Interface mutations in a minibinder against a Fusobacteriales cupin

A loop tyrosine, touched by several binder side chains, is the most distinctive residue of the site considered here. The target is a Cupin 2 conserved barrel domain protein from Fusobacteriales, and the design is an 81-residue minibinder. All structures and binding outcomes described here come from a structure prediction model, not from measurement.

Target sequence: MVIKSEKAEKMVSEKPRGGKGIIINNRYLDSHELDNNLQGFYVNELEPSGEIGYHMHEGEEEIYYVLEGNGIILDNGKEVPIEKGDVIYTKSGESHGMINTGKEPLKFIGFIVKK

Starting binder sequence: MSEEERAREVVREQLRGERRKEAESLVNYIRIMLRRGEKDLRSLIERVAAGSELSLDEARAFVIAGILAERDPDFLEKLLQ

Folding the sequences together gives this model.
Amino acid sequence: MVIKSEKAEKMVSEKPRGGKGIIINNRYLDSHELDNNLQGFYVNELEPSGEIGYHMHEGEEEIYYVLEGNGIILDNGKEVPIEKGDVIYTKSGESHGMINTGKEPLKFIGFIVKK
Amino acid sequence: MSEEERAREVVREQLRGERRKEAESLVNYIRIMLRRGEKDLRSLIERVAAGSELSLDEARAFVIAGILAERDPDFLEKLLQ
């Protein structure tokens, strides 16, 4: 099955997870359409100077893969710079946040696996 | 009880619980935000509460703990003794 990019559900939010600025979440897969532990698959864009607020995951794990741009992950209380090609893995019970420190949108794949 | 003493009690209680690592990481996140120039402490308290499912009173205690930990790098270690 191929999911064409124009079929993704575009969701626009302000202050994601209590952060700053605007994020665009393009949802390709949702838990209602899946018969497995995959809870979602997203291609996301965080605007320059935008932030995803620091938050904990419970009962689920999340993986990011950076497609374009530069930023900082707040990874379990550690500040880690990220760039194209980097993977961020957050386990259940762990926390992360994100800051776009660049001048271009920070684009990344996100997907969530339920425990 | 002073705000600092209250903050120590709240954070110590969380550090005794099953979510000790999360409590430590939350304090360190707050330190990072302070170093990056966060000046709106009310906004920071609200974000901490929302992101960590804490009451505003608990989130305030964690923000105070972050300020204290920024002044004393051994703060969390001393708190656990």
């Amino acid at each position: 099955m191929v999911i064409k990019s124009e079929k993704a559900e575009k969701m626009v939010s302000e202050k994601p997870r209590g952060g700053k600025g605007i994020i665009i979440n393009n949802r390709y897969l949702d838990s209602h359409e899946l018969d497995n532990n995959l809870q979602g698959f997203y291609v996301n864009e965080l605007e320059p100077s935008g932030e995803i607020g620091y938050h904990m995951h419970e009962g689920e794990e999340e993986i990011y893969y950076v497609l374009e741009g530069n930023g900082i992950i707040l990874d379990n209380g550690k500040e880690v710079p990220i760039e194209k090609g980097d993977v961020i893995y957050t386990k259940s019970g762990e926390s992360h946040g994100m800051i776009n420190t660049g001048k271009e949108p920070l684009k990344f794949i996100g997907f969530i696996v339920k425990k | 009880m002073s705000e600092e003493e209250r903050a120590r009690e709240v954070v110590r209680e969380q550090l005794r619980g099953e979510r000790r690592k999360e409590a430590e990481s939350l304090v360190n996140y707050i330190r990072i935000m302070l170093r990056r120039g966060e000046k709106d402490l009310r906004s920071l308290i609200e974000r901490v509460a929302a992101g960590s499912e804490l009451s505003l009173d608990e989130a305030r205690a964690f923000v105070i703990a972050g300020i204290l930990a920024e002044r004393d790098p051994d703060f969390l270690e001393k708190l656990l003794q």

Binder helix 2 initially meets this tyrosine, target Y54, through S25, L26 and Y29. Further along, binder I32 and R36 reach the target strands bearing L74, E79 and I99, while helix 3 lies beside target G18 and M56. Each trial mutates the template, meaning the best design so far.

Trial 1. The combination of R19L, E22N, Y29D and I32V scores far below the template. In the template, binder R19 grazes target M56, E22 rests on it, Y29 covers target Y54 and L74, and I32 meets target L74, K78 and E79. The variant has no reliably predicted placement. A charged aspartate probably suits the nonpolar surface under Y29 poorly, but its effect cannot be separated from the others.

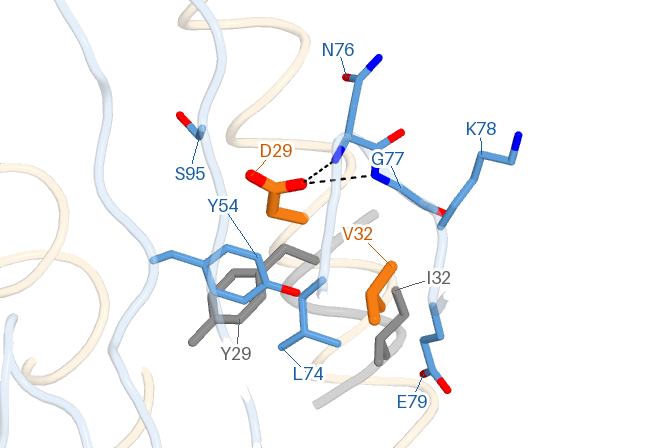
Binder Y29D and I32V near target Y54, L74 and E79, with old side chains gray, new ones orange and target residues blue. Throughout, dashed lines are the polar contacts of just the one model drawn; some don't hold up in repeat predictions, and the text doesn't count them.

Trial 2. With E22N and I32E, the design is far inferior by the score. Its position on the target is again uncertain. Glutamate replaces an isoleucine that lies against target L74 and E79, so lost nonpolar packing and charge repulsion are plausible causes. The shorter binder N22 may also fail to reach target M56.

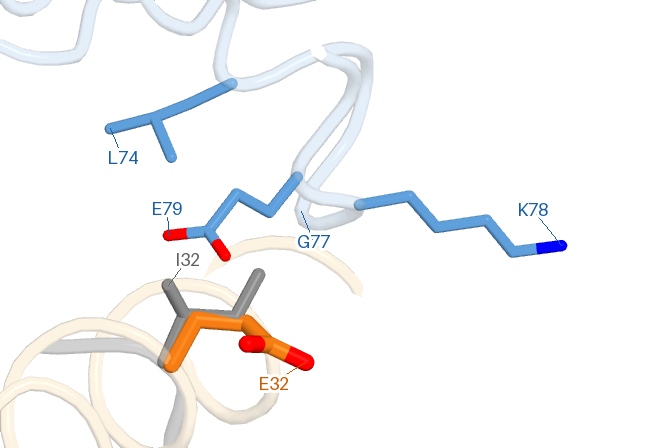
Binder I32E beside target L74, K78 and E79.

Trial 3. The pair E22Q and R47I scores far above the template and replaces it. Binder residue 22 trades contact with target M56 for a hydrogen bond to the backbone of target G93, an interaction well suited to glutamine's amide. In helix 3, I47 keeps the contact with target G18, adds target G53 and Y54, and removes a positive charge from beside target K20. Either mutation could account for the gain.

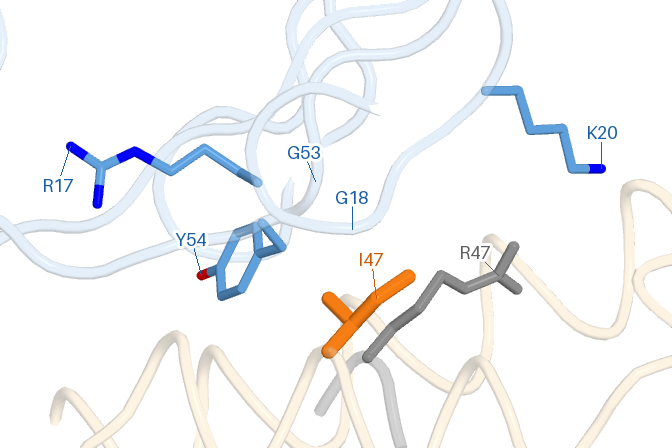
Binder R47I among target G18, K20, G53 and Y54.

Trial 4. Introducing L26R and I32N leaves the design far below the template. Binder L26 normally lies against target Y54, and I32 against the strands around target L74, but the variant cannot be placed with confidence. Both mutations put polar groups on the contact face of helix 2, where shedding their water is probably costly.

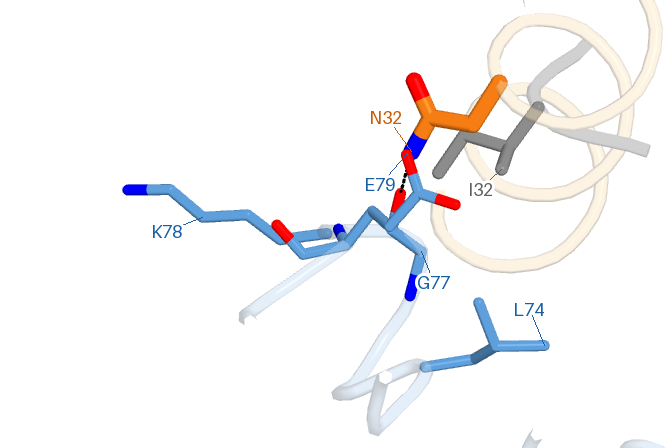
Binder I32N next to target L74, K78 and E79.

Trial 5. The variant with L26I and I47R is far inferior by the score. Binder I26, which branches closer to the backbone than leucine, no longer holds target Y54. Binder R47 keeps target G18 but gives up G53 and Y54, and its charge sits near target K20. Binder Q22 also shifts from target G93 to M56. Both mutations withdraw packing from the target tyrosine, which may explain the drop.

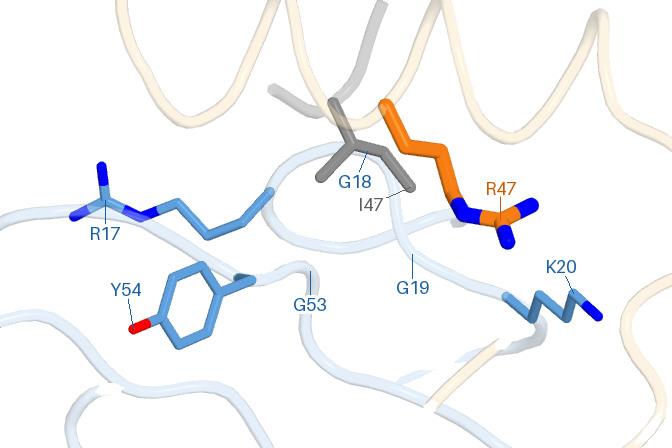
Binder I47R with target G18, K20, G53 and Y54.

Trial 6. Together, S25G and S52M are superior by the score and enter the template. Binder S25 hydrogen-bonds to target Y54 and touches N76, whereas glycine only skims that region. In helix 3, a serine with no persistent contact gives way to a methionine spanning target Y54, H55 and M56. This flexible nonpolar side chain may outweigh both the lost hydrogen bond and a new approach of binder E38 to the like-charged target E51, although glycine could also contribute.

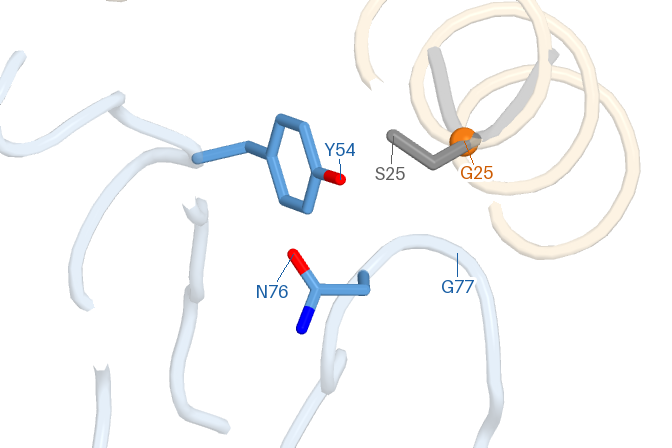
Binder S25G beside target Y54, N76 and G77.

Trial 7. A design carrying Y29L and G51Y scores far below the template. No dependable arrangement of the complex emerges. Leucine removes the binder ring that covers target Y54 and L74. Binder G51 sits close enough to target M56 for a hydrogen bond between their backbones, so a bulky tyrosine may not fit there.

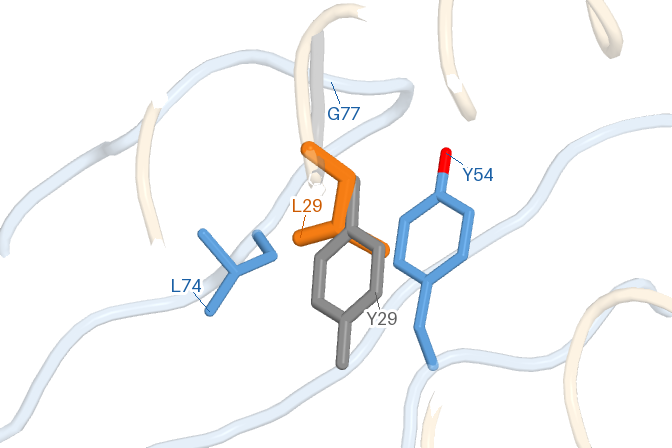
Binder Y29L, overlaid on the earlier design's pose, near target Y54, L74 and G77.

Trial 8. Mutations I47R and M52E make the design far inferior by the score. Binder R47 retains only target G18. Binder E52 still touches target Y54 and hydrogen-bonds to target S95 and the M56 backbone, but leaves H55. Elsewhere, binder M33 loses target I99, and binder E38 loses both its salt bridge to target K20 and its proximity to E51. The new hydrogen bonds apparently fail to repay the lost packing.

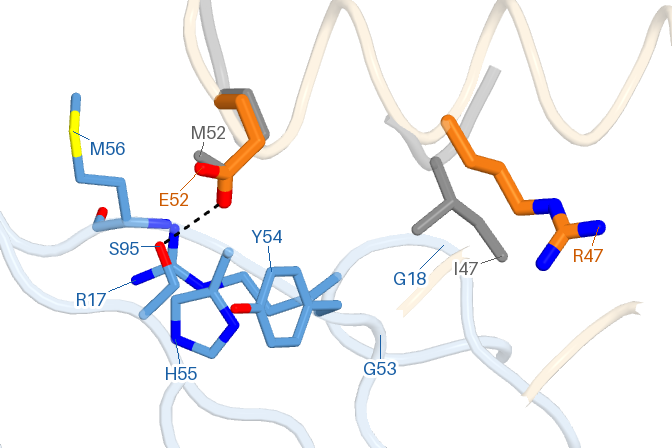
Binder M52E and I47R around target G18, Y54, M56 and S95.

Trial 9. With L26H and I32V, the design scores below the template. Binder H26 preserves contact with target Y54, while the smaller V32 keeps target L74 and E79 but misses K78. Binder Q22 picks up target M56, yet R36 parts from target I99 and I47 from target G18 and G53. These scattered losses suggest a less snug fit of both helices.

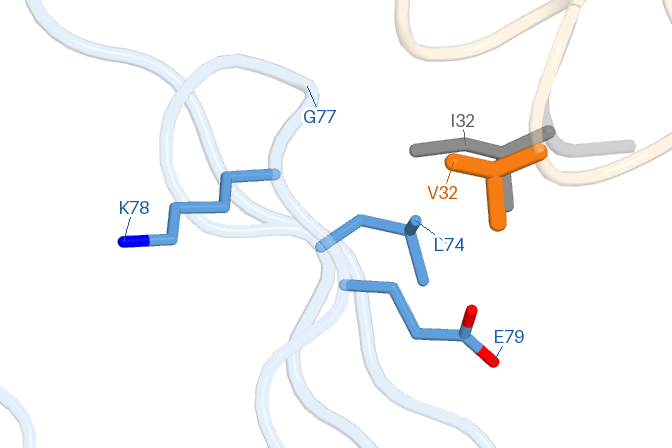
Binder I32V facing target L74, K78 and E79.

Trial 10. The G25S and Y29F variant is inferior by the score. The restored serine touches target N76 without recovering its hydrogen bond to target Y54. Binder F29 meets target Y54 and L74 just as tyrosine does. Binder M52 loses target H55, while E38 moves clear of target E51. The contacts offer no clear explanation.

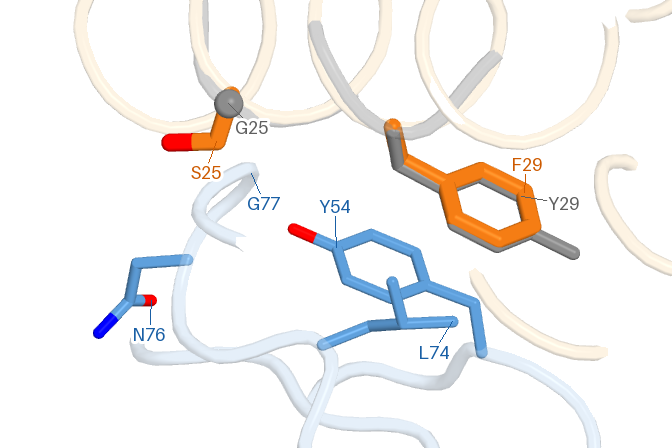
Binder Y29F and G25S near target Y54, L74 and N76.

Trial 11. Combining G25D with I47Y puts the design far below the template. Aspartate contacts target N76, which glycine only brushes. Binder Y47 keeps target G18 but lacks isoleucine's contacts with target G53 and Y54. The large ring may fit poorly between these loops, and the added charge may be hard to solvate. Binder E38 again leaves target E51, without rescuing the design.

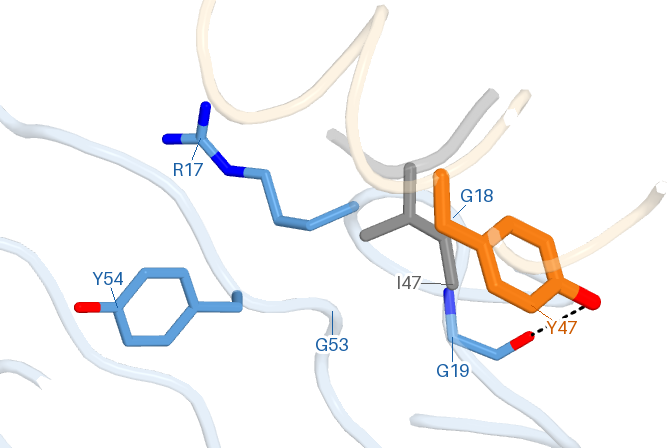
Binder I47Y alongside target G18, G53 and Y54.

Trial 12. Paired with R36G, Y29F is far inferior by the score. The prediction settles on no trustworthy placement. Glycine deletes the binder side chain that forms a salt bridge with target E79 and leans on I99, and it may also destabilize helix 2. The milder decline with Y29F in trial 10 points toward R36G, though neither trial isolates a mutation.

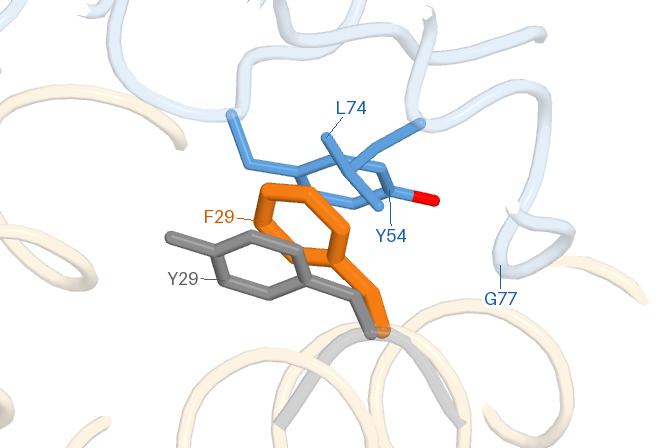
Binder Y29F, superimposed on the earlier design's pose, with target Y54, L74 and G77.

Trial 13. The set L26F, I32V, R36K and M52F scores below the template. Binder K36 preserves arginine's interactions with target E79 and I99, F26 extends from target Y54 to H55, and Q22 gains target M56. However, V32 again misses target K78, and F52 retains only target M56, losing Y54 and H55. A rigid ring may follow this surface less well than methionine does.

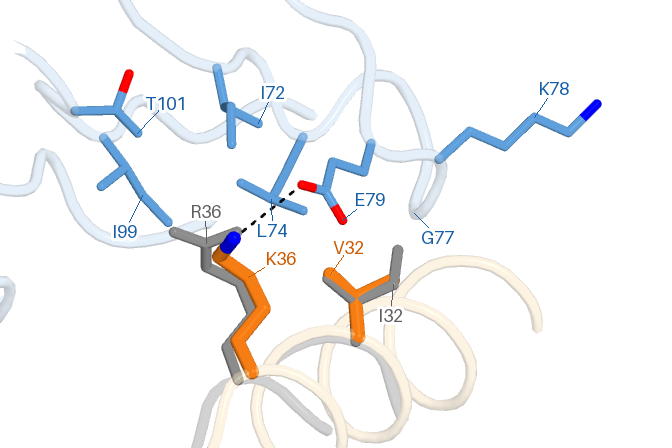
Binder I32V and R36K against target L74, K78, E79 and I99.

Trial 14. The design bearing L26R and E38A is far inferior by the score. Its bound position is unresolved. Arginine puts a charge where leucine lies against target Y54, while alanine removes the binder loop's salt bridge to target K20. Any relief of repulsion from target E51 appears insufficient.

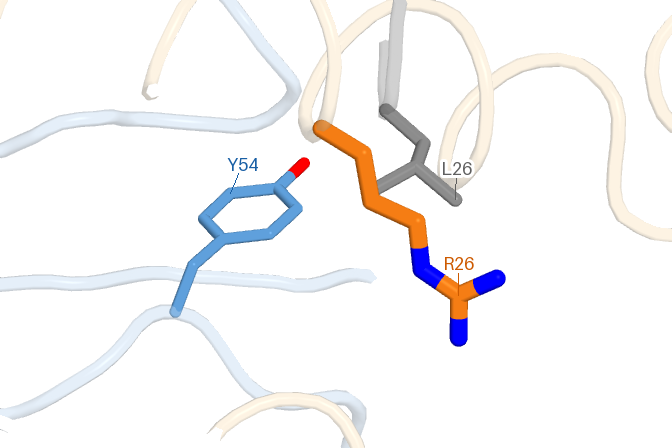
Binder L26R beside target Y54.

Trial 15. Mutations N28Q and E38Y score below the template. Binder Q28 touches target G77, as asparagine does. Binder Y38 rests against target K20 but cannot form glutamate's salt bridge. That charge pair may be worth more than escaping target E51, although an effect of N28Q is not excluded.

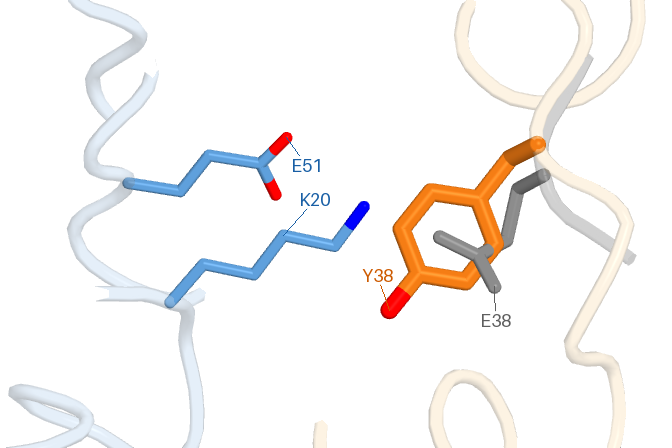
Binder E38Y with target K20 and E51.

Trial 16. The combination of E18P, S43D, I47R and A50V is superior by the score and becomes the template. Binder R47 gives up target G53 and Y54 and sits by target G18 and K20, but now forms a salt bridge with target E51, absent in trials 5 and 8. Binder V50 reaches target G18, which alanine does not. Neither P18 nor D43 makes lasting contact, so any effect is probably indirect. Target M56 gains binder Q22 but loses binder M52 and the backbone hydrogen bond with G51. The new salt bridge and valine packing plausibly outweigh these losses.

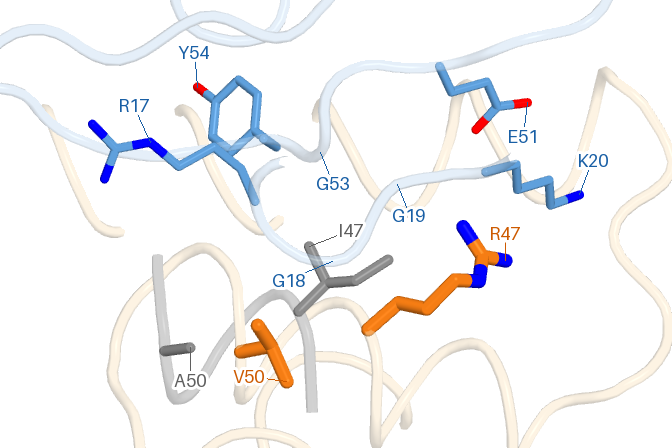
Binder I47R and A50V among target G18, K20, E51 and Y54.

Trial 17. With L26R and E53K, the design scores far below the template. Binder R26 only grazes target Y54. Binder K53, replacing a loop glutamate with no stable contact, brings positive charge near target R17. Binder R47 also loses its salt bridge to target E51, and M52 loses target H55. Poorer packing and repulsion may both contribute.

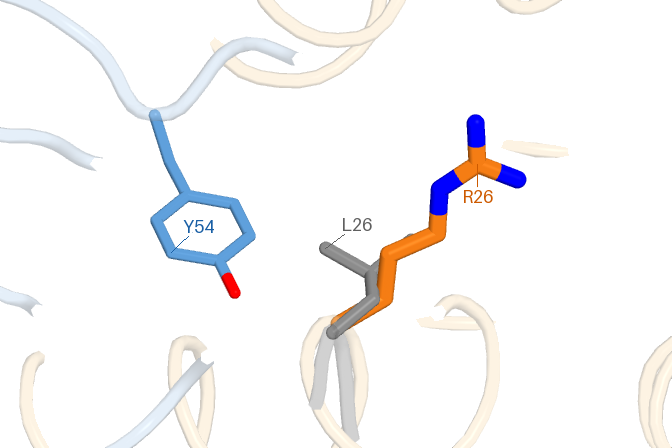
Binder L26R next to target Y54.

The best design overall is that of trial 16, which scores far above the start. It carries E18P, E22Q, S25G, S43D, A50V and S52M, with position 47 returned to arginine, and its interface is predicted with confidence.

Final binder sequence: MSEEERAREVVREQLRGPRRKQAEGLVNYIRIMLRRGEKDLRDLIERVAVGMELSLDEARAFVIAGILAERDPDFLEKLLQ

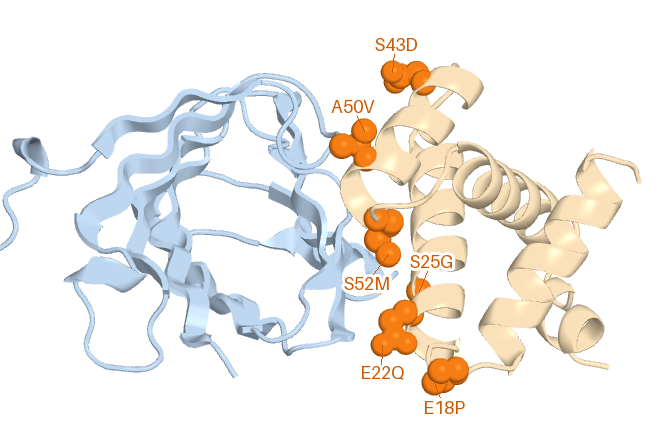
The whole final complex, with the target pale blue, the binder pale orange and side chains that differ from the start as orange spheres.

Because mutations always come in groups here, preferences at single positions are inferences. The predictions favor a largely nonpolar binder face over target Y54, L74 and I99: leucine at 26, tyrosine at 29, isoleucine at 32 and methionines at 33 and 52. Glycine at 25 and valine at 50, the latter against target G18, accompany this core.

Around it, the predictions favor matched polar partners. In the final model, binder Q22 hydrogen-bonds to the target G93 backbone, and binder R19, R36 and E38 pair with target E58, E79 and K20, respectively. Binder position 47 accommodates either isoleucine against the target loops or an arginine that reaches target E51.

The predictions disfavor designs with polar or charged residues at binder positions 26 and 32, valine at 32, replacements for Y29, tyrosine at 47 or 51, or glutamate or phenylalanine at 52. They also disfavor designs that remove the charges at 36 or 38, or place a lysine beside target R17.